# Tuning a helical minibinder against a bacterial Aha1-like domain

The target is a bacterial Activator of Hsp90 ATPase homologue 1/2-like C-terminal domain-containing protein.

Target sequence: MDEDRTAATERTLPHPPEAVFAAFETPERLAAWWGPAGFTNEFERFDFRVGGRWVFVMQAPDGTRYPNENEFVLIEPPSRIVLRHVVPPLFTLDVQLEPVAGGTRLGWQQVFDDAGTAQALRHVVEPANEQNLDRLEAVLAAGG

Starting binder, 68 residues: RKRRKELEKEAKKIMEDFKEVLKELYKKKKKKRGDDDDDDDDDKKLARLMIQQYKFVRSVLKELLKNQ

Backbone model:
């Protein structure tokens, strides 16, 4: 794995792997937490299967709309989801859910195709990923 | 206030650096496709995607600054 292309983080969540995994399974759940703080999601297509696509629009707080699209590359319930971001910037996101005492250790590896992109964006992407996981944690705490 | 201005300068530099990365990627992708007569429409599509990605990143960075 090329570290120059990777933005990685991890987080221990006080929820079983099955509950964390379920947060990815439907567009309604994903829409509630996907993206950095303030962004909303409107799904046009969502097929939760290997080769399935999620076609959606992310909307910034100022109302600007950004078409977006991912493809599921690997789904191994309840422990791993790999998705491919198929619009620029191109990356692969590998999510691991490892059972630990009291919950789940979530691994989050975002691997960009272009190392220059990863390097230029590191200080945007890393805090954005932490916000994304804060939102996930909030949805899980609310019983999602 | 002074910390806010320093963060805004850093954000501007991030976007300038990213813009240069996108320019290099644009040049590389044009060369990989080769020189054929129908490249104008493909070049416009590539440019639109590069601009969209730039604008998206700028929006994310703007929102990150609100939370600092």

The site is largely nonpolar. On the target, a helix presents A120, L121 and V124, strands supply M58, Y66 and P67, and loops add P36, F39, P61, P88, P89 and the acidic D62 and D114. The binder meets this surface with two helices, the second making most of the contacts.

All structures and binding effects here are computational predictions, not experimental measurements. Each mutant alters the binder, starting from the best design so far, and is compared with that design.

## Mutant 1: F18Y, M50Q, N67R

Binder F18, in the first helix, rests on target A120 and L121. In the second, M50 has no stable partner and N67 grazes target A37 and Q131. On evaluation, these mutations neither help nor hurt predicted binding, and are set aside.

Y18 keeps the same partners, probably because it keeps the ring. Q50 remains free, and R67 settles against target A37.

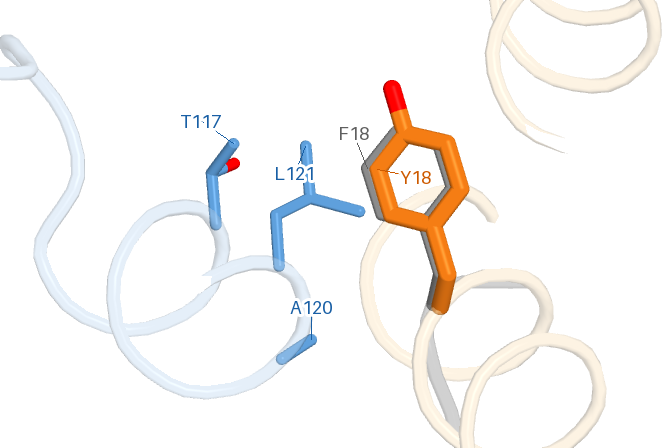
F18Y beside target T117, A120 and L121, with the old side chain gray, the new one orange and target residues blue. Only one of the repeated predictions is pictured each time, with dashes for its possible hydrogen bonds; some don't hold up in repeat predictions, and the text doesn't count them.

## Mutant 2: E24R, Q52N

Binder E24, in the first helix, makes no lasting contact, while Q52 brushes target Y66 and P67. What the pair does is reduce predicted binding, so it is dropped.

R24 finds no partner, and the shorter N52 brushes the same residues. The contacts do not explain the loss.

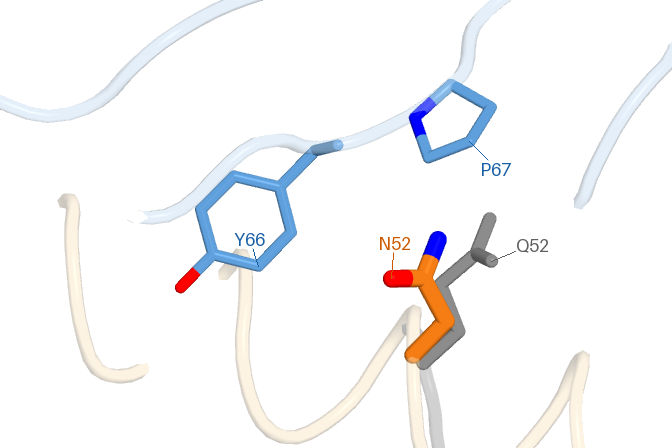
Q52N near target Y66 and P67.

## Mutant 3: Q53E, K55R, E63L

Binder Q53 lies against target P88 and P89, K55 makes a backbone hydrogen bond to target Y66, and E63 meets target F39 and P61. In the model, this combination seems to hurt binding and is not kept.

All these contacts persist. Placing the charge of E53 beside nonpolar prolines may be costly, but that mutation is not tested alone.

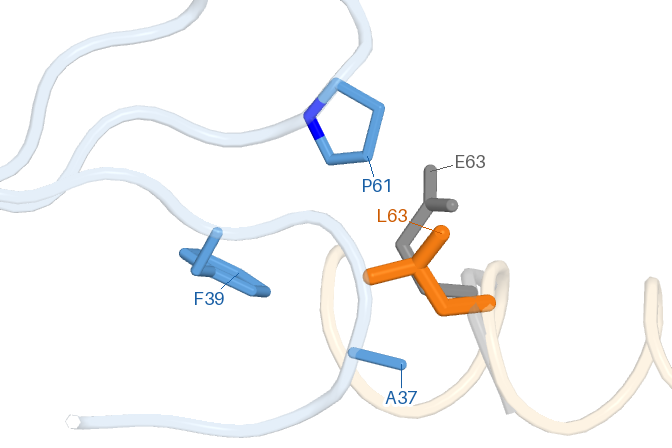
E63L with target A37, F39 and P61.

## Mutant 4: F56Y, V57L, S59A

Binder F56 sits among target F39, M58 and Y66. Next to it, V57 touches target L121 and V124, and S59 hydrogen-bonds to target Y66. This mutant's predicted engagement fades sharply, and the starting design stays.

Y56 keeps its neighbors, L57 trades target V124 for P89, and A59 loses the hydrogen bond. The binder shifts, its first helix losing contact with target D114, G116 and A120. Added bulk in a closely fitted region may cause the displacement.

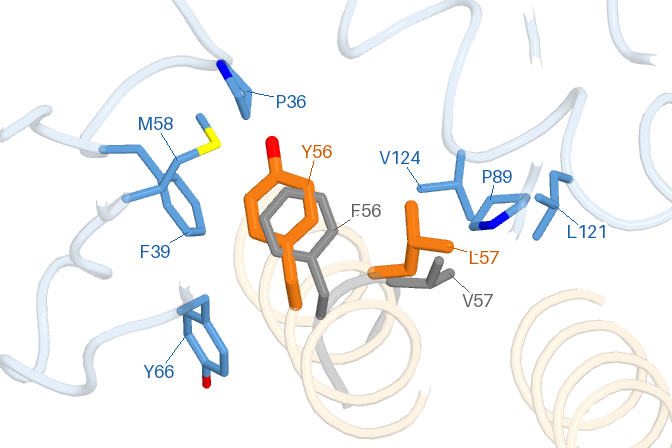
F56Y and V57L among target F39, M58, Y66, P89, L121 and V124.

## Mutant 5: V60H, E63Y

Binder V60 nestles between target P36, F39 and V124, with E63 a turn away against target F39 and P61. Evaluation predicts that these mutations hurt binding severely, and both are discarded.

The model cannot place the binder reliably, leaving no contacts to read. A larger, more polar histidine plausibly fits poorly in valine's nonpolar niche, though Y63 may contribute.

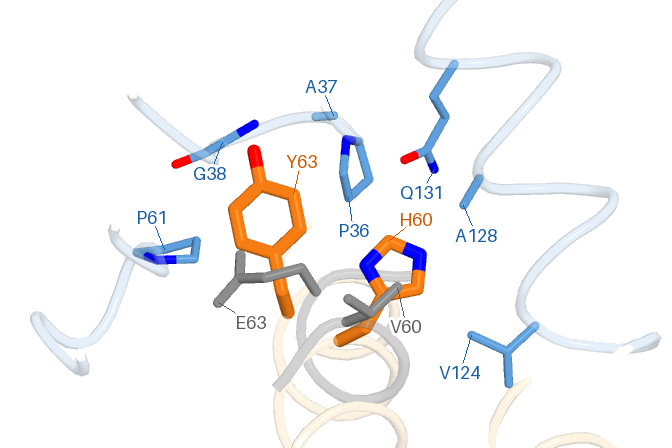
V60H and E63Y with target P36, A37, P61, V124 and Q131.

## Mutant 6: F18W, L49K, E63R

Binder F18 contacts target A120 and L121, L49 covers target P88, and E63 lies on target F39 and P61. The computed effect is a large reduction in binding, so nothing is retained.

W18 exchanges target A120 for P89, K49 leaves target P88, and R63 hydrogen-bonds to the backbone of target A37. Binder V21 and L25 lose target G116 and D114, respectively, suggesting that the bulky tryptophan may pry the first helix away.

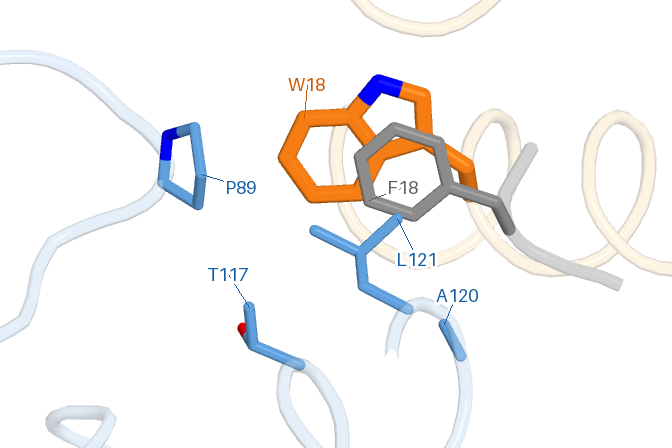
F18W amid target P89, T117, A120 and L121.

## Mutant 7: Q52L, E63M

Binder Q52 only skims target Y66 and P67, whereas E63 rests on target F39 and P61. The pair appears binding-neutral in the prediction and is left behind.

L52 now leans on target Y66, and M63 reaches target P36, A37, P61 and Q131. Additional nonpolar contact does not necessarily improve a design.

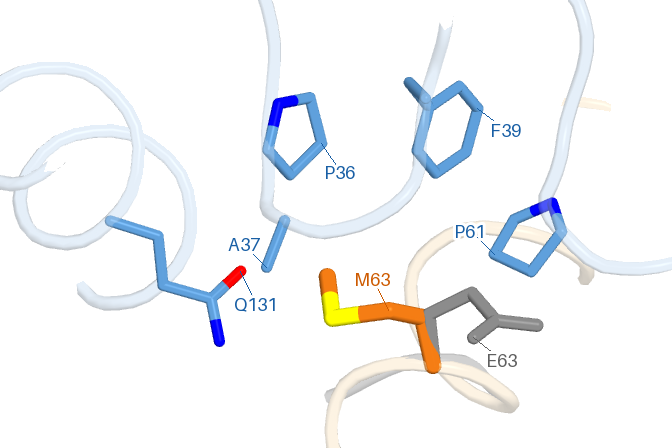
E63M with target P36, A37, F39, P61 and Q131.

## Mutant 8: E24R, L64Q, N67R

Binder E24 has no regular partner, L64 lies across target V124, P127 and Q131, and N67 grazes target A37 and Q131. Predicted engagement intensifies, and this mutant becomes the best design so far.

R24 forms a salt bridge with target D114, Q64 hydrogen-bonds to the backbone of target V124, and R67 meets target A37. These contacts may secure the edges of the nonpolar patch. E24R and N67R appear in earlier mutants that bring no gain, which points to L64Q or to the combination.

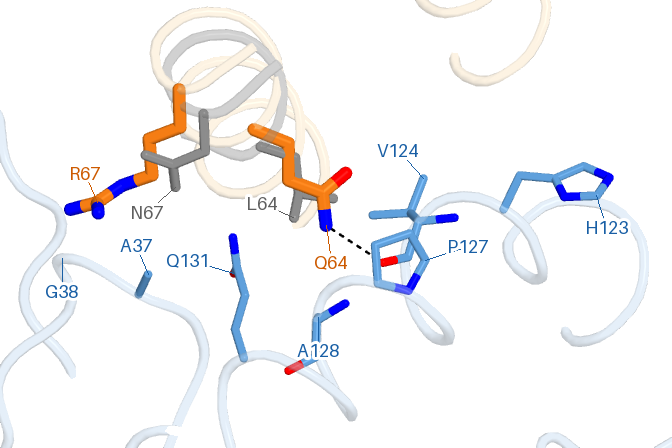
L64Q and N67R near target A37, V124, P127 and Q131.

## Mutant 9: I51L, Q53S

Binder I51 has no persistent target contact, and Q53 lies against target P88 and P89. On evaluation, the pair helps predicted binding, so both mutations join those of mutant 8.

S53 hydrogen-bonds to the backbone of target P88, while L51 stays free. Binder M50 now reaches target P88, and Q52 settles on target P67. The small serine may let the helix sit closer, although a contribution from L51 cannot be excluded.

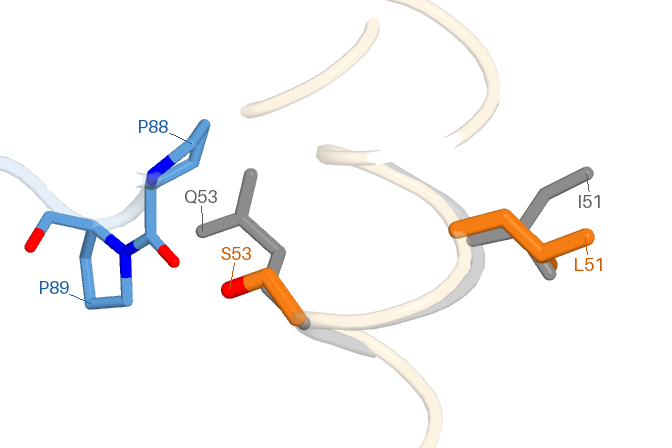
Q53S and I51L with target P88 and P89.

## Mutant 10: L49Q, S59A

Binder L49 covers target P88, while S59 touches target F39 and hydrogen-bonds to target Y66. What these mutations do is leave predicted binding about as it was, and neither is adopted.

Q49 and A59 preserve the packing. The serine's hydrogen bond disappears, as do binder K55's contacts with target Y66 and binder K62's salt bridge to target D62. These interactions seem dispensable here.

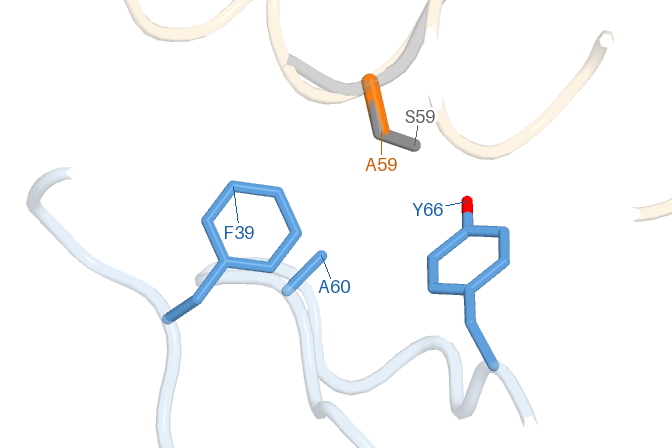
S59A beside target F39, A60 and Y66.

## Mutant 11: M50Q, K55N

Binder M50 touches target P88, and K55 lies against target Y66, making a backbone hydrogen bond to it. The pair seems neutral for modelled binding, so mutant 9 stays.

Q50 only brushes the proline, while N55 retains both interactions with the tyrosine. Neither long side chain appears essential.

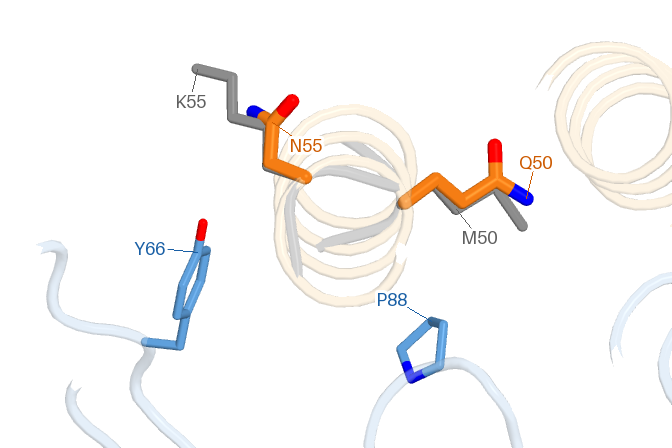
K55N and M50Q with target Y66 and P88.

## Mutant 12: M50Q, F56E, R67L

Binder M50 meets target P88, F56 sits among target F39, M58 and Y66, and R67 touches target A37. Engagement is predicted to fall steeply, and the mutant is rejected.

No dependable bound arrangement emerges. Since M50Q is tolerated in mutant 11, the likeliest cause is F56E, which replaces a ring with a charge in nonpolar surroundings. R67L may also play a part.

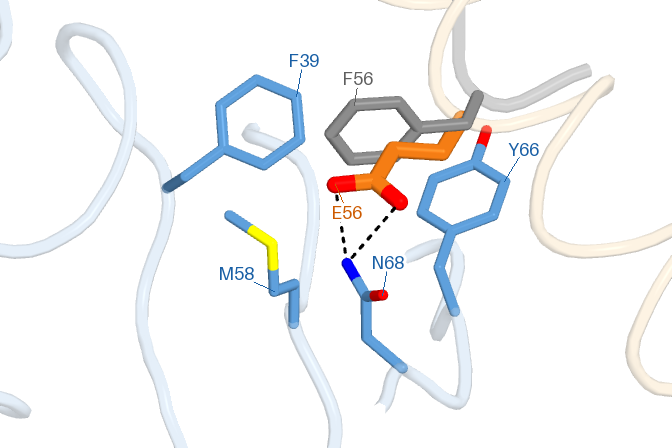
F56E among target F39, M58, Y66 and N68.

## Mutant 13: F18Y, Q52N, K55N

Binder F18 now rests on target L121, Q52 hydrogen-bonds to the backbone of target P67, and K55 engages target Y66. Evaluation finds predicted binding neither helped nor hurt, and the mutations are not carried forward.

These interactions all survive, with N52 moving its packing from target P67 to Y66. Asparagine's amide apparently can stand in for glutamine's in this setting.

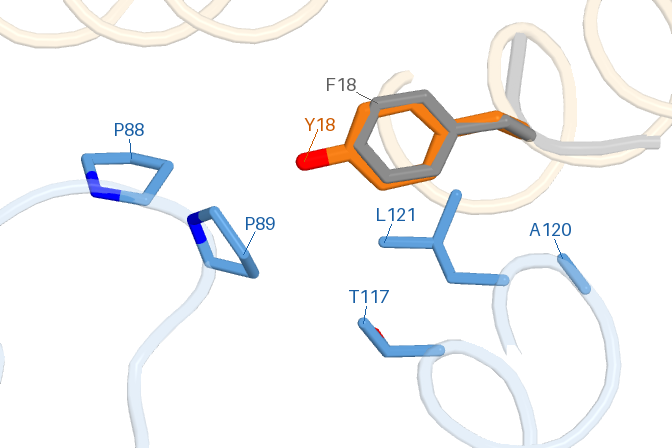
F18Y near target P88, P89, A120 and L121.

## Mutant 14: L49R, V60G

Binder L49 lies on target P88, and V60 fills the space between target P36, F39 and V124. The pair's effect is to reduce predicted binding greatly, so it is discarded.

The binder's placement becomes uncertain. Glycine probably leaves a cavity and destabilizes the helix, though the new charge at binder position 49 may add to the cost.

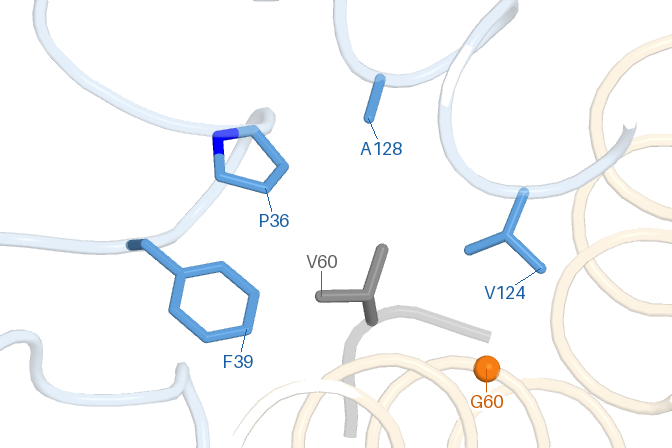
V60G, laid onto the earlier design's pose, with target P36, F39, V124 and A128.

## Mutant 15: F18Y, K55N, L65I

Binder F18 contacts target L121, K55 contacts target Y66, and L65 has no consistent partner. The set looks binding-neutral in the model and is not kept.

Y18 and N55 preserve their contacts and I65 gains none, which probably explains why little changes.

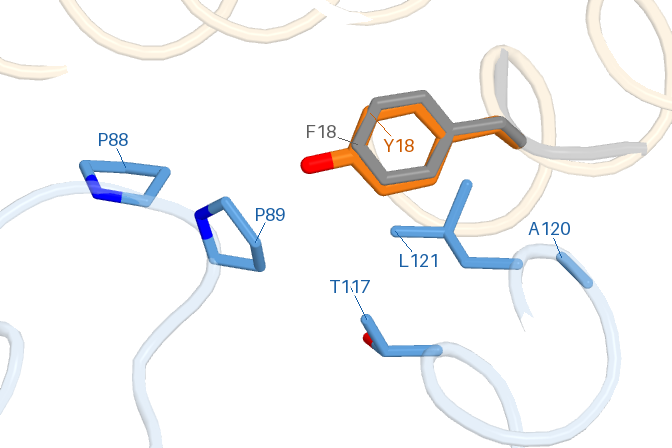
F18Y with target P89, T117, A120 and L121.

## Mutant 16: F18Y, L49Q

Binder F18 and L49 rest on target L121 and P88, respectively. This mutant's predicted engagement remains about steady, so it does not replace the best design so far.

Both new side chains keep those partners. Binder Q52 loses its hydrogen bond to the backbone of target P67, suggesting that this bond contributes little.

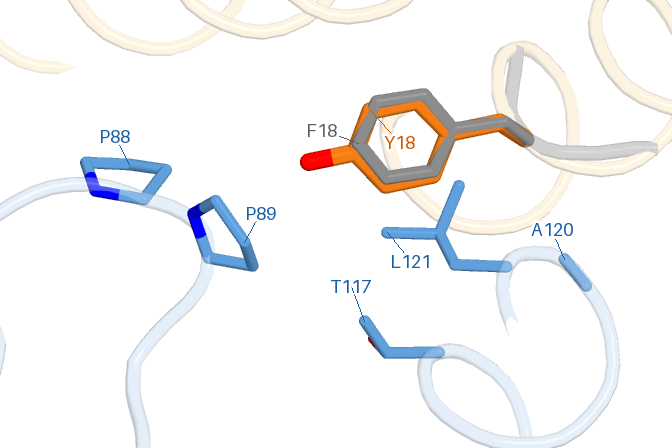
F18Y alongside target P88, P89, T117 and L121.

## What the target wants from a binder

The best design overall is mutant 9, which carries E24R, I51L, Q53S, L64Q and N67R. It is predicted to bind better than the start, with a confidently modelled interface.

Final sequence: RKRRKELEKEAKKIMEDFKEVLKRLYKKKKKKRGDDDDDDDDDKKLARLMLQSYKFVRSVLKEQLKRQ

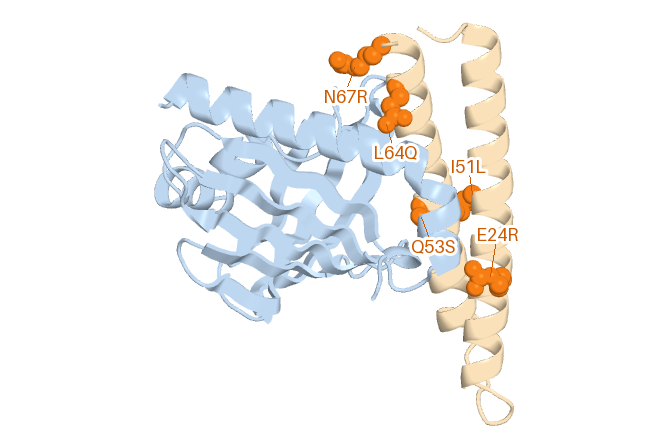
The final complex, with the target pale blue, the binder pale orange and side chains that differ from the start as orange spheres.

Because every mutant combines mutations, preferences at single positions are inferences. The predictions favor a closely fitted nonpolar center: phenylalanine at binder position 56 against target F39, M58 and Y66, and compact valines at 57 and 60 around target V124. On the binder's first helix, I14, V21 and L25 extend this surface, and position 18 accepts phenylalanine or tyrosine.

Around that center, the predictions favor serine at binder position 53 and glutamine at 64, both bonding to the target backbone, together with arginines at 24 and 67 facing target D114 and A37. Binder positions 49 and 50 tolerate glutamine, 55 tolerates asparagine, and 59 can take alanine.

The predictions disfavor combinations that enlarge, charge or hollow out the center, put tryptophan at binder position 18, or place a positive charge at 49 or a negative one at 53.